A helix-borne phenylalanine, contacted by five side chains of the starting binder, marked the site on the target, an integrase catalytic domain-containing protein. All structures and binding outcomes described here came from computation, not experiment.

Target sequence: MRKLMVQHGVRARHKRKYIATTNSKHGLPVAPNLLERNFTAPAPNRVWTSDITYVATAYGWLYLAVIIDLFSRQVVGWSMQPHMKAEFVTDALRMAWFRRRPDASVIVHSDRGSRYCGGLFQDTLKAYGMRSSMSRRGDYWDAPTESPWGSLKVARLHSRRFPTRRAAMDEIVDWLGFYNARRLHSTLNYVSPMTFEKNWAAAQLGQAA

Starting binder: GLKSLLKKTKGMSLEEAKKEFKKFMKRFAKKKGYTKKEEDELFHMFFSVYKLMVNEDGDTSKFKYRMHLFFPEVD

Structure prediction before any mutation:
């Protein structure tokens, strides 16, 4: 019993000083950078990006992965888990695949961490007919300028520690819904990701009516 | 649909609920023309979320909302 008290005290004080969500020092093959800092896309389902973050709770960490359509900045897949095991990022990719069922090859852009370089994620991209693209080592500017995680942390999390993982999950899911449907983006001329795609789709029909 | 599934599984063990989720997902995959592999992947995704909610505090009232963010036609 006394060992558990000491361990809990040490763990509580050591909380979160060095949390790496990405291991870029590995021997796995790394995909080329297909974006070259061009973070625009001409249509939905041409380029997707993936990003990982975490949230503190009283019962431990909650890890979050998203897949974002670069055209509209819409979140099209997510995964929330108390761990970052092999299927963590791949589950987000699978969700995006089922939601979007793209008819052309998608470029999926990520960092060069071991989870994205790993066989499961790469094999899944191949199975879906997708291509991998990865940031270059140390290239700070190889990421989109706006992500839902930054906005989420400012709007909903604001130095907050959630009492449970369930409470954090509920806030994040609610935020994802708001983000896609309601949150206005200056880079989209002040419409939401969903509205931006709806407007694009309407324009593609020619509007001859 | 999902609301009906949640009503039916209320009070069931996770193993009993798992069977009901498999039946539901088989019907949905058949309706959408999904393969058996795709059906299994969908089942895993849906039941993982359900199971996590049950294990955290047993409150599944927002399960339909979570799934509908990505699969609005699942009803």
């Amino acid at each position: 019993m006394r060992k558990l008290m000491v361990q809990h005290g040490v763990r509580a004080r050591h909380k979160r000083k060095y949390i790496a969500t990405t291991n870029s020092k590995h021997g796995l093959p790394v995909a080329p950078n297909l974006l070259e800092r061009n973070f625009t896309a001409p249509a939905p389902n041409r380029v997707w990006t993936s990003d990982i973050t975490y949230v503190a709770t009283a019962y431990g960490w909650l890890y979050l992965a998203v897949i974002i359509d670069l055209f509209s900045r819409q979140v099209v897949g997510w995964s929330m888990q108390p761990h970052m095991k092999a299927e963590f990022v791949t589950d987000a990719l699978r969700m995006a695949w089922f939601r979007r069922r793209p008819d052309a090859s998608v470029i999926v852009h990520s960092d060069r961490g071991s989870r994205y370089c790993g066989g499961l994620f790469q094999d899944t991209l191949k199975a879906y007919g997708m291509r991998s693209s990865m940031s270059r080592r140390g290239d700070y500017w190889d990421a989109p300028t706006e992500s839902p995680w930054g906005s989420l942390k400012v709007a909903r999390l604001h130095s907050r520690r959630f009492p449970t993982r369930r409470a954090a999950m509920d806030e994040i899911v609610d935020w994802l819904g708001f983000y896609n449907a309601r949150r206005l983006h200056s880079t989209l001329n002040y419409v939401s990701p969903m509205t931006f795609e709806k407007n694009w789709a309407a324009a593609q029909l020619g509007q001859a009516a | 649909g999902l609301k009906s599934l949640l009503k039916k599984t209320k009070g069931m063990s996770l193993e009993e609920a798992k069977k009901e989720f498999k039946k539901f997902m088989k019907r949905f995959a058949k309706k959408k023309g999904y393969t058996k592999k795709e059906e299994d992947e969908l089942f895993h995704m849906f039941f993982s979320v359900y199971k996590l909610m049950v294990n955290e505090d047993g409150d599944t009232s927002k399960f339909k909302y979570r799934m509908h963010l990505f699969f609005p036609e699942v009803d």

Residues numbered above 75 are the target's, and the rest the binder's unless stated otherwise. Each variant was built on the best design so far, termed the template.

In His44Tyr+Asp57Trp, the original histidine had grazed Glu87 and Asp91, and the aspartate had formed a salt bridge with Arg166. The variant was predicted to be a far worse binder than the template. It could not be placed reliably on the target, leaving the cause unresolved.

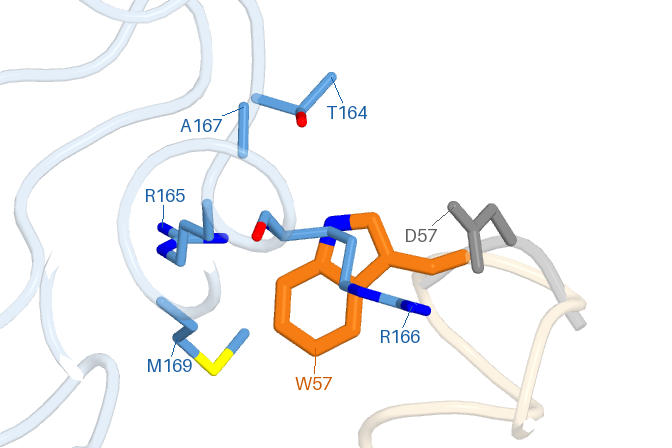
Asp57Trp, overlaid on the template's pose near Arg166 and Met169, with the old side chain gray, the new one orange and target residues blue. Each close-up shows one of several predicted models, with close polar atoms joined by dashes; the text follows the consensus of the predictions, so the two can differ.

Glu38Gln+Arg66Ile replaced a glutamate touching Phe98 and Arg101, and an arginine that contacted Met169, Asp170 and Val173 but lay near the like-charged Arg166. Predicted affinity stood far above the template's, and this variant became the template. Gln38 lay against Trp97 and Phe98, and Ile66 against Trp78 and Val173. Added tryptophan packing and reduced repulsion may have outweighed the lost salt bridges, although neither mutation was tested alone.

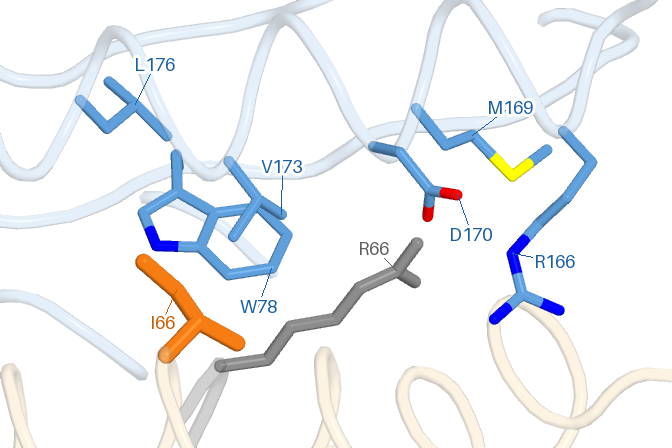
Arg66Ile among Trp78, Arg166, Asp170 and Val173.

Leu42Met+Phe71Val altered two neighbors of Phe98, with Phe71 also touching Met95 and Arg99. In the model, the pair made the binder stick much less tightly. Met42 still reached Phe98, whereas Val71 made no lasting contact, suggesting that valine was too small for this patch.

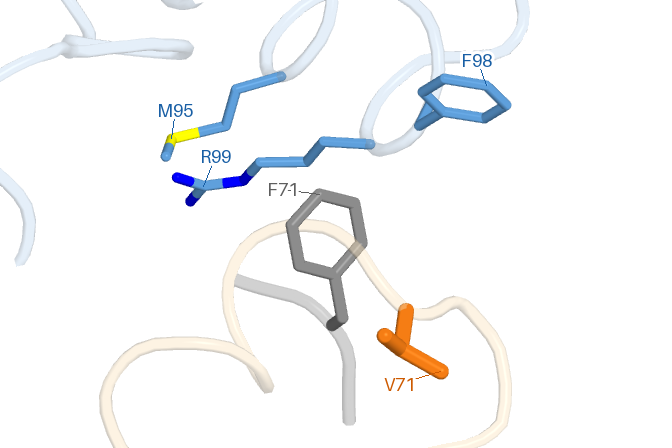
Phe71Val beside Met95, Phe98 and Arg99.

Before Gln38Val+Glu41Leu, Gln38 rested on Trp97 and Phe98, while Glu41 touched Arg94 and Phe98 and hydrogen-bonded to Tyr128. Computed binding moved sharply downward. Both new side chains met Trp97 and Phe98, but the Tyr128 bond disappeared, as did a backbone hydrogen bond from Met53 to Arg166. Extra hydrophobicity apparently did not compensate.

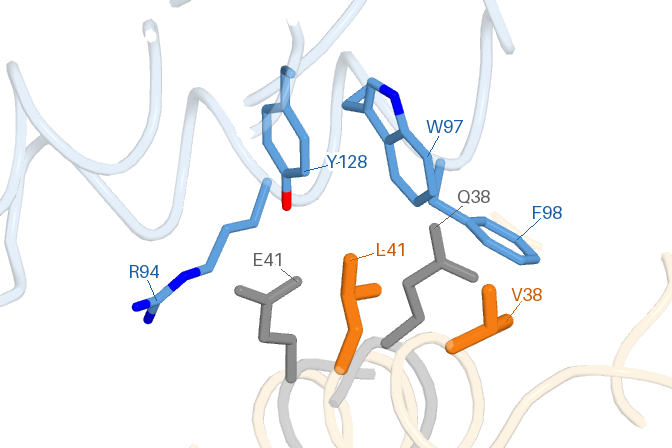
Gln38Val+Glu41Leu with Arg94, Trp97, Phe98 and Tyr128.

Leu42Tyr+Ile66Val enlarged a residue on Phe98 and shortened one on Trp78 and Val173. The result was a worse predicted binder than the template. Both positions kept their partners, but Phe71 lost Phe98 and Gln38 lost Trp97, perhaps because tyrosine crowded that cluster.

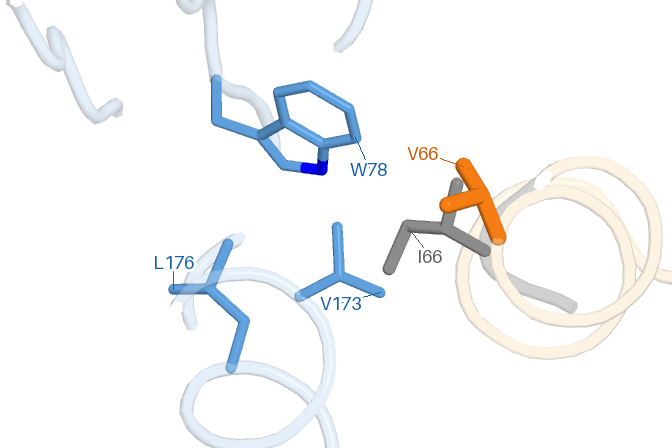
Ile66Val near Trp78, Val173 and Leu176.

Ile66Pro changed the same contact with Trp78 and Val173 on its own. Modelled affinity fell far below the template's. Pro66 held no stable contact, and the binder shifted on the target. Proline lacks a backbone amide hydrogen and probably disturbed its helix besides removing the packing.

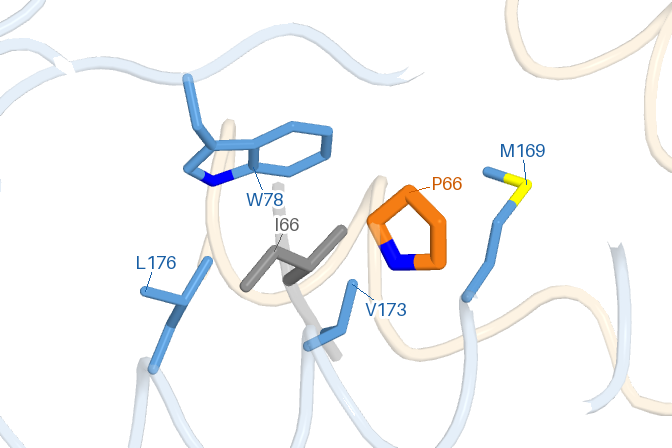
Ile66Pro with Trp78, Met169 and Val173.

Leu52Val+Lys62Glu replaced a leucine lying on Met80 and Met169 and a lysine that touched Asp170 and paired with Asp174. The binder was expected to hold on much less tightly. Val52 retained only Met169, and Glu62 brought negative charge beside Asp170, so both lost reach and repulsion plausibly contributed.

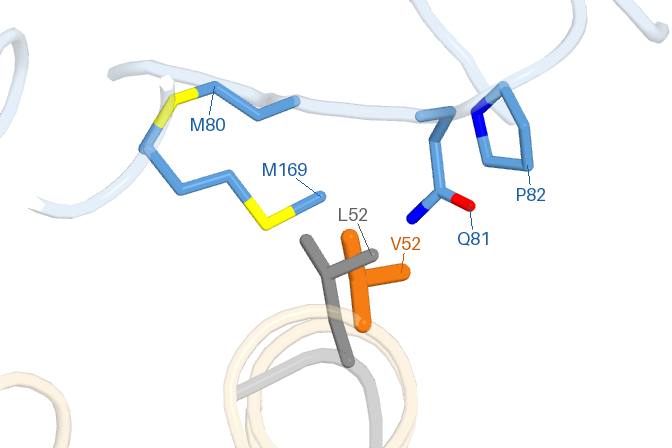
Leu52Val near Met80, Pro82 and Met169.

Met53Val removed a side chain that reached Val173, at a position whose backbone bonded to Arg166. Per the model, binding dropped steeply. The backbone bond survived, but the Val173 contact did not, and Phe70 lost Met95 and Arg99. The long methionine may have helped seat the wider interface.

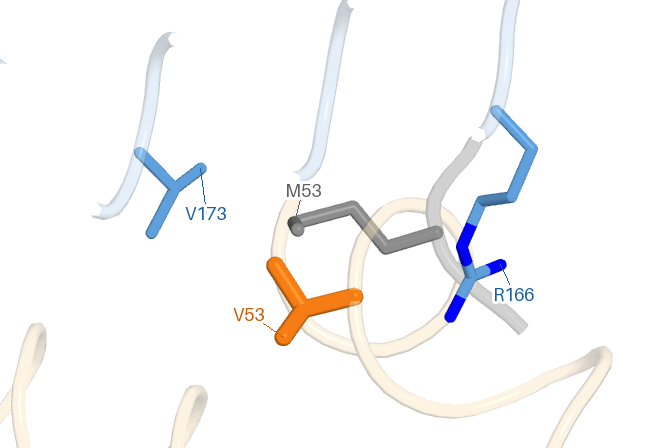
Met53Val beside Arg166 and Val173.

Gln38Leu exchanged the amide on Trp97 and Phe98 for a hydrocarbon of similar size. This variant was computed to bind worse than the template. Leu38 kept only Trp97, and Glu41 also lost Phe98, suggesting that glutamine fitted the aromatic pair better.

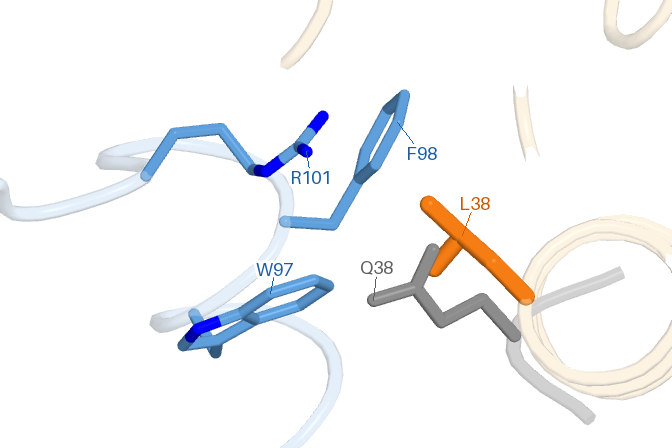
Gln38Leu with Trp97, Phe98 and Arg101.

In His44Tyr+Phe70Val, the histidine had hydrogen-bonded to Asp91, and the phenylalanine had spanned the target's Val75, Val76, Trp78, Met95 and Arg99. Predicted affinity stood far below the template's. Tyr44 merely brushed Asp91, and Val70 reached only Met95. Vacating the ring's broad pocket was a likely cost, though not separable from the change at position 44.

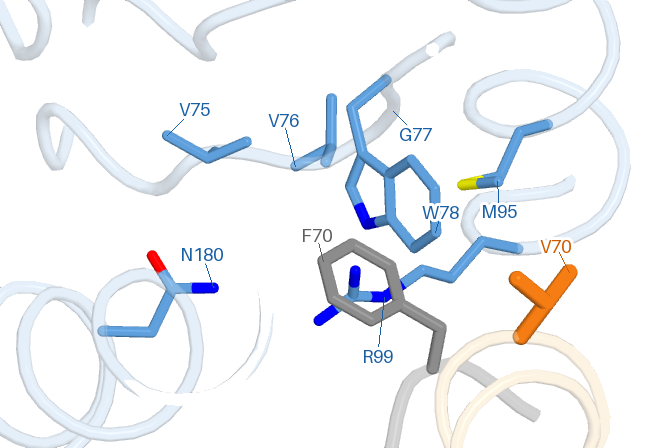
Phe70Val among Val76, Trp78, Met95 and Arg99.

Leu42Gln+Asn55Gln changed residues touching Phe98 and Arg166, respectively. The modelled binder stuck much less tightly. Gln42 stayed against Phe98, while Gln55 lost hold of the target. A polar amide may have covered the ring less favorably than leucine, and Met53 also lost its contacts.

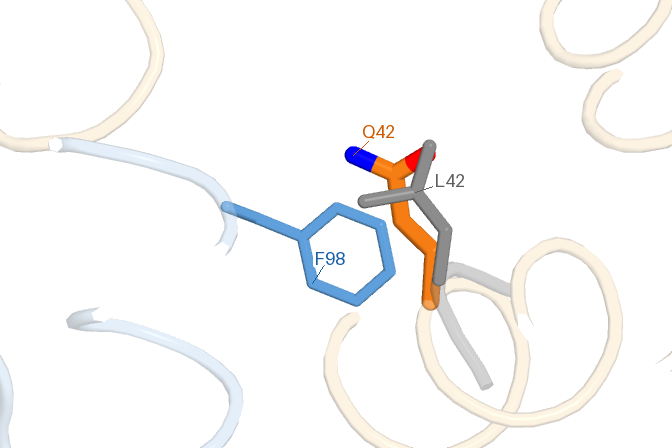
Leu42Gln beside Phe98.

Val49Ala+Lys62Glu trimmed a valine on Trp78 and reversed the charge facing Asp170 and Asp174. Computed binding moved far downward. Ala49 no longer engaged the target, and Glu62 only grazed Arg166. Both variants carrying Glu62 thus fared poorly, consistent with an acidic patch disfavoring another acid, although each also lost hydrophobic packing.

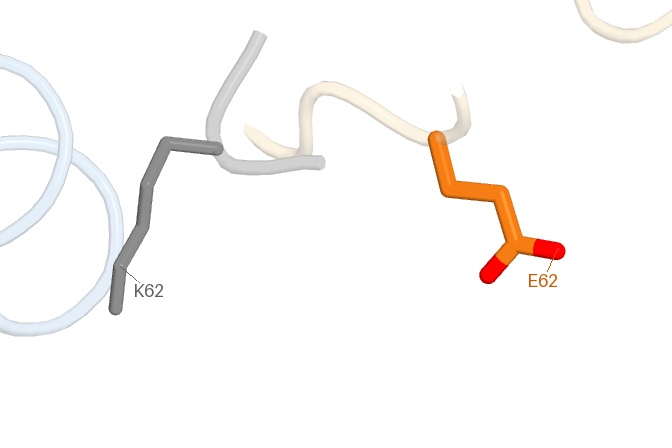
Lys62Glu, with the template overlaid on the new pose and no target residue near enough to draw.

Val54Lys+Asn55Gln replaced two residues beside Arg166, the valine only marginally in contact. The variant was a worse predicted binder than the template. Neither new side chain settled on the target. Lysine may have been unwelcome near arginine, but the asparagine's lost contact could equally have mattered.

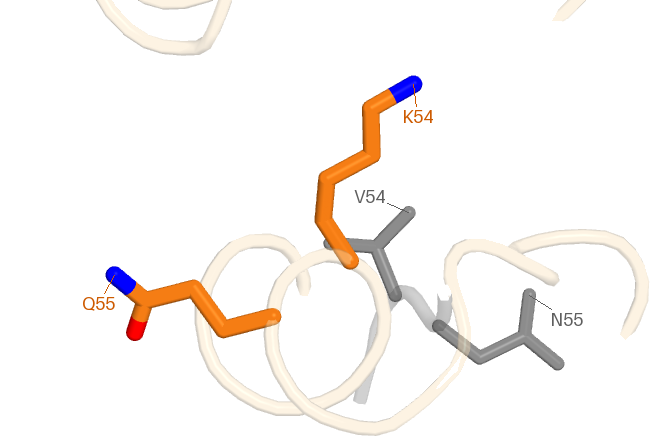
Val54Lys+Asn55Gln, with the template overlaid on the new pose and no target residue within drawing range.

Met45Val shortened a side chain resting on Met95. Predicted affinity rose above the template's, and the mutation was carried forward. Val45 touched both Arg94 and Met95, while Glu56 gained contacts and Asp57 regained its salt bridge with Arg166. The compact hydrophobic residue may have let their shared helix settle more favorably.

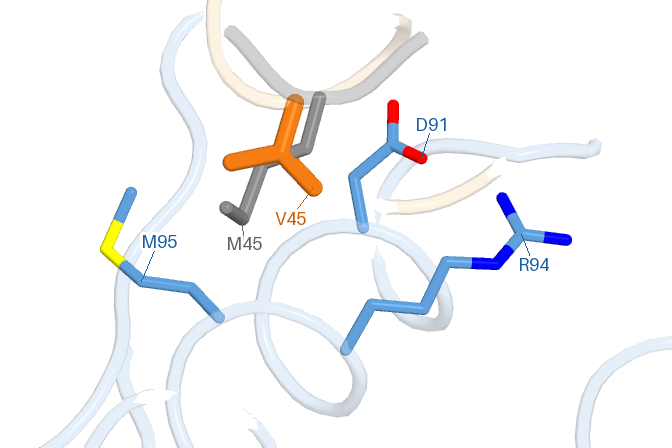
Met45Val near Asp91, Arg94 and Met95.

Glu41Ala+Ile66Arg removed the glutamate contacting Arg94, Phe98 and Tyr128, and the isoleucine then touching Trp78, Val173 and Leu176. In the model, the binder stuck more tightly, and it became the template. Ala41 lay against Arg94 and Trp97, and nearby Lys37 gained Trp97 and Ala127, possibly because alanine allowed a closer approach. Arg66 touched Val173, bonded to the Asp170 backbone and paired with Asp174, without its original proximity to Arg166. Arginine's value here therefore seemed to depend on its surroundings, although the two mutations were not separated.

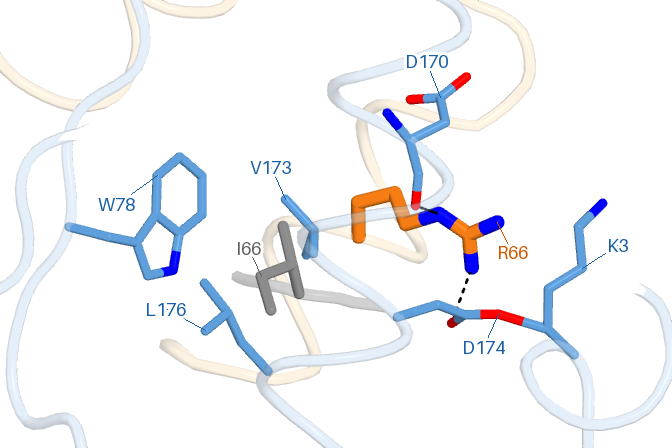
Ile66Arg among Trp78, Asp170, Val173 and Asp174.

Leu52His replaced a leucine that now lay on Arg165 and Met169. Modelled binding moved downward. His52 kept Met169, touched Gln81 and Pro82 and hydrogen-bonded to the Met80 backbone, but Glu56 lost its bond to the Arg165 backbone. The new contacts may not have repaid the cost of burying a polar ring.

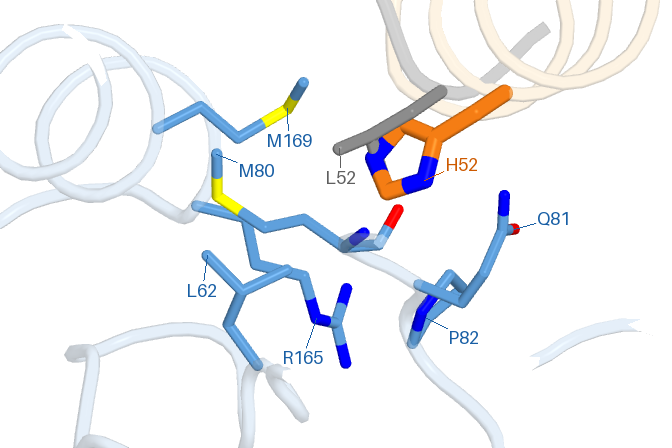
Leu52His with Met80, Gln81, Pro82, Arg165 and Met169.

Gln38Glu+Ala41Asp placed acids where glutamine had touched Trp97 and Phe98, and alanine Arg94 and Trp97. The variant was predicted to be a worse binder than the template. Glu38 paired with Arg101 and Asp41 with Arg94, yet both positions and Lys37 lost Trp97. Those salt bridges were apparently worth less than the tryptophan packing.

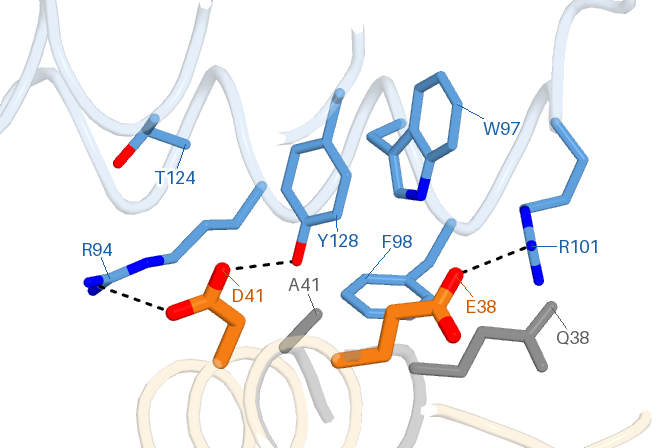
Gln38Glu+Ala41Asp near Arg94, Trp97, Phe98 and Arg101.

The best design overall was Glu38Gln+Glu41Ala+Met45Val, with position 66 restored to arginine. Its interface was modelled with confidence, and its predicted binding far exceeded that of the starting binder.

Final binder: GLKSLLKKTKGMSLEEAKKEFKKFMKRFAKKKGYTKKQEDALFHVFFSVYKLMVNEDGDTSKFKYRMHLFFPEVD

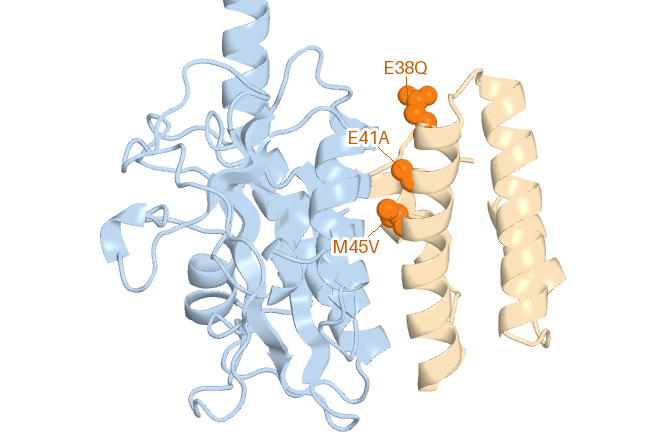
The final complex, with the target pale blue, the binder pale orange and side chains differing from the start as orange spheres.

Overall, the predictions favored a hydrophobic center on two binder helices: aromatic rings at positions 70 and 71 against Trp78, Met95, Phe98 and Arg99, supported by Leu42 on Phe98, Val49 on Trp78, and Leu52 and Met53 around Met169. Along the target helix bearing Arg94 and Trp97, they preferred neutral glutamine at 38 and small nonpolar residues at 41 and 45. Charge was best matched locally, with acids at 56, 57 and 59 facing Arg165 and Arg166, and bases at 62 and 66 facing Asp170 and Asp174, although isoleucine also served at 66. They disfavored variants that shortened the central hydrophobic residues, put proline at 66 or an acid at 62, or traded Trp97 packing for salt bridges, with several of these preferences resting only on paired mutations.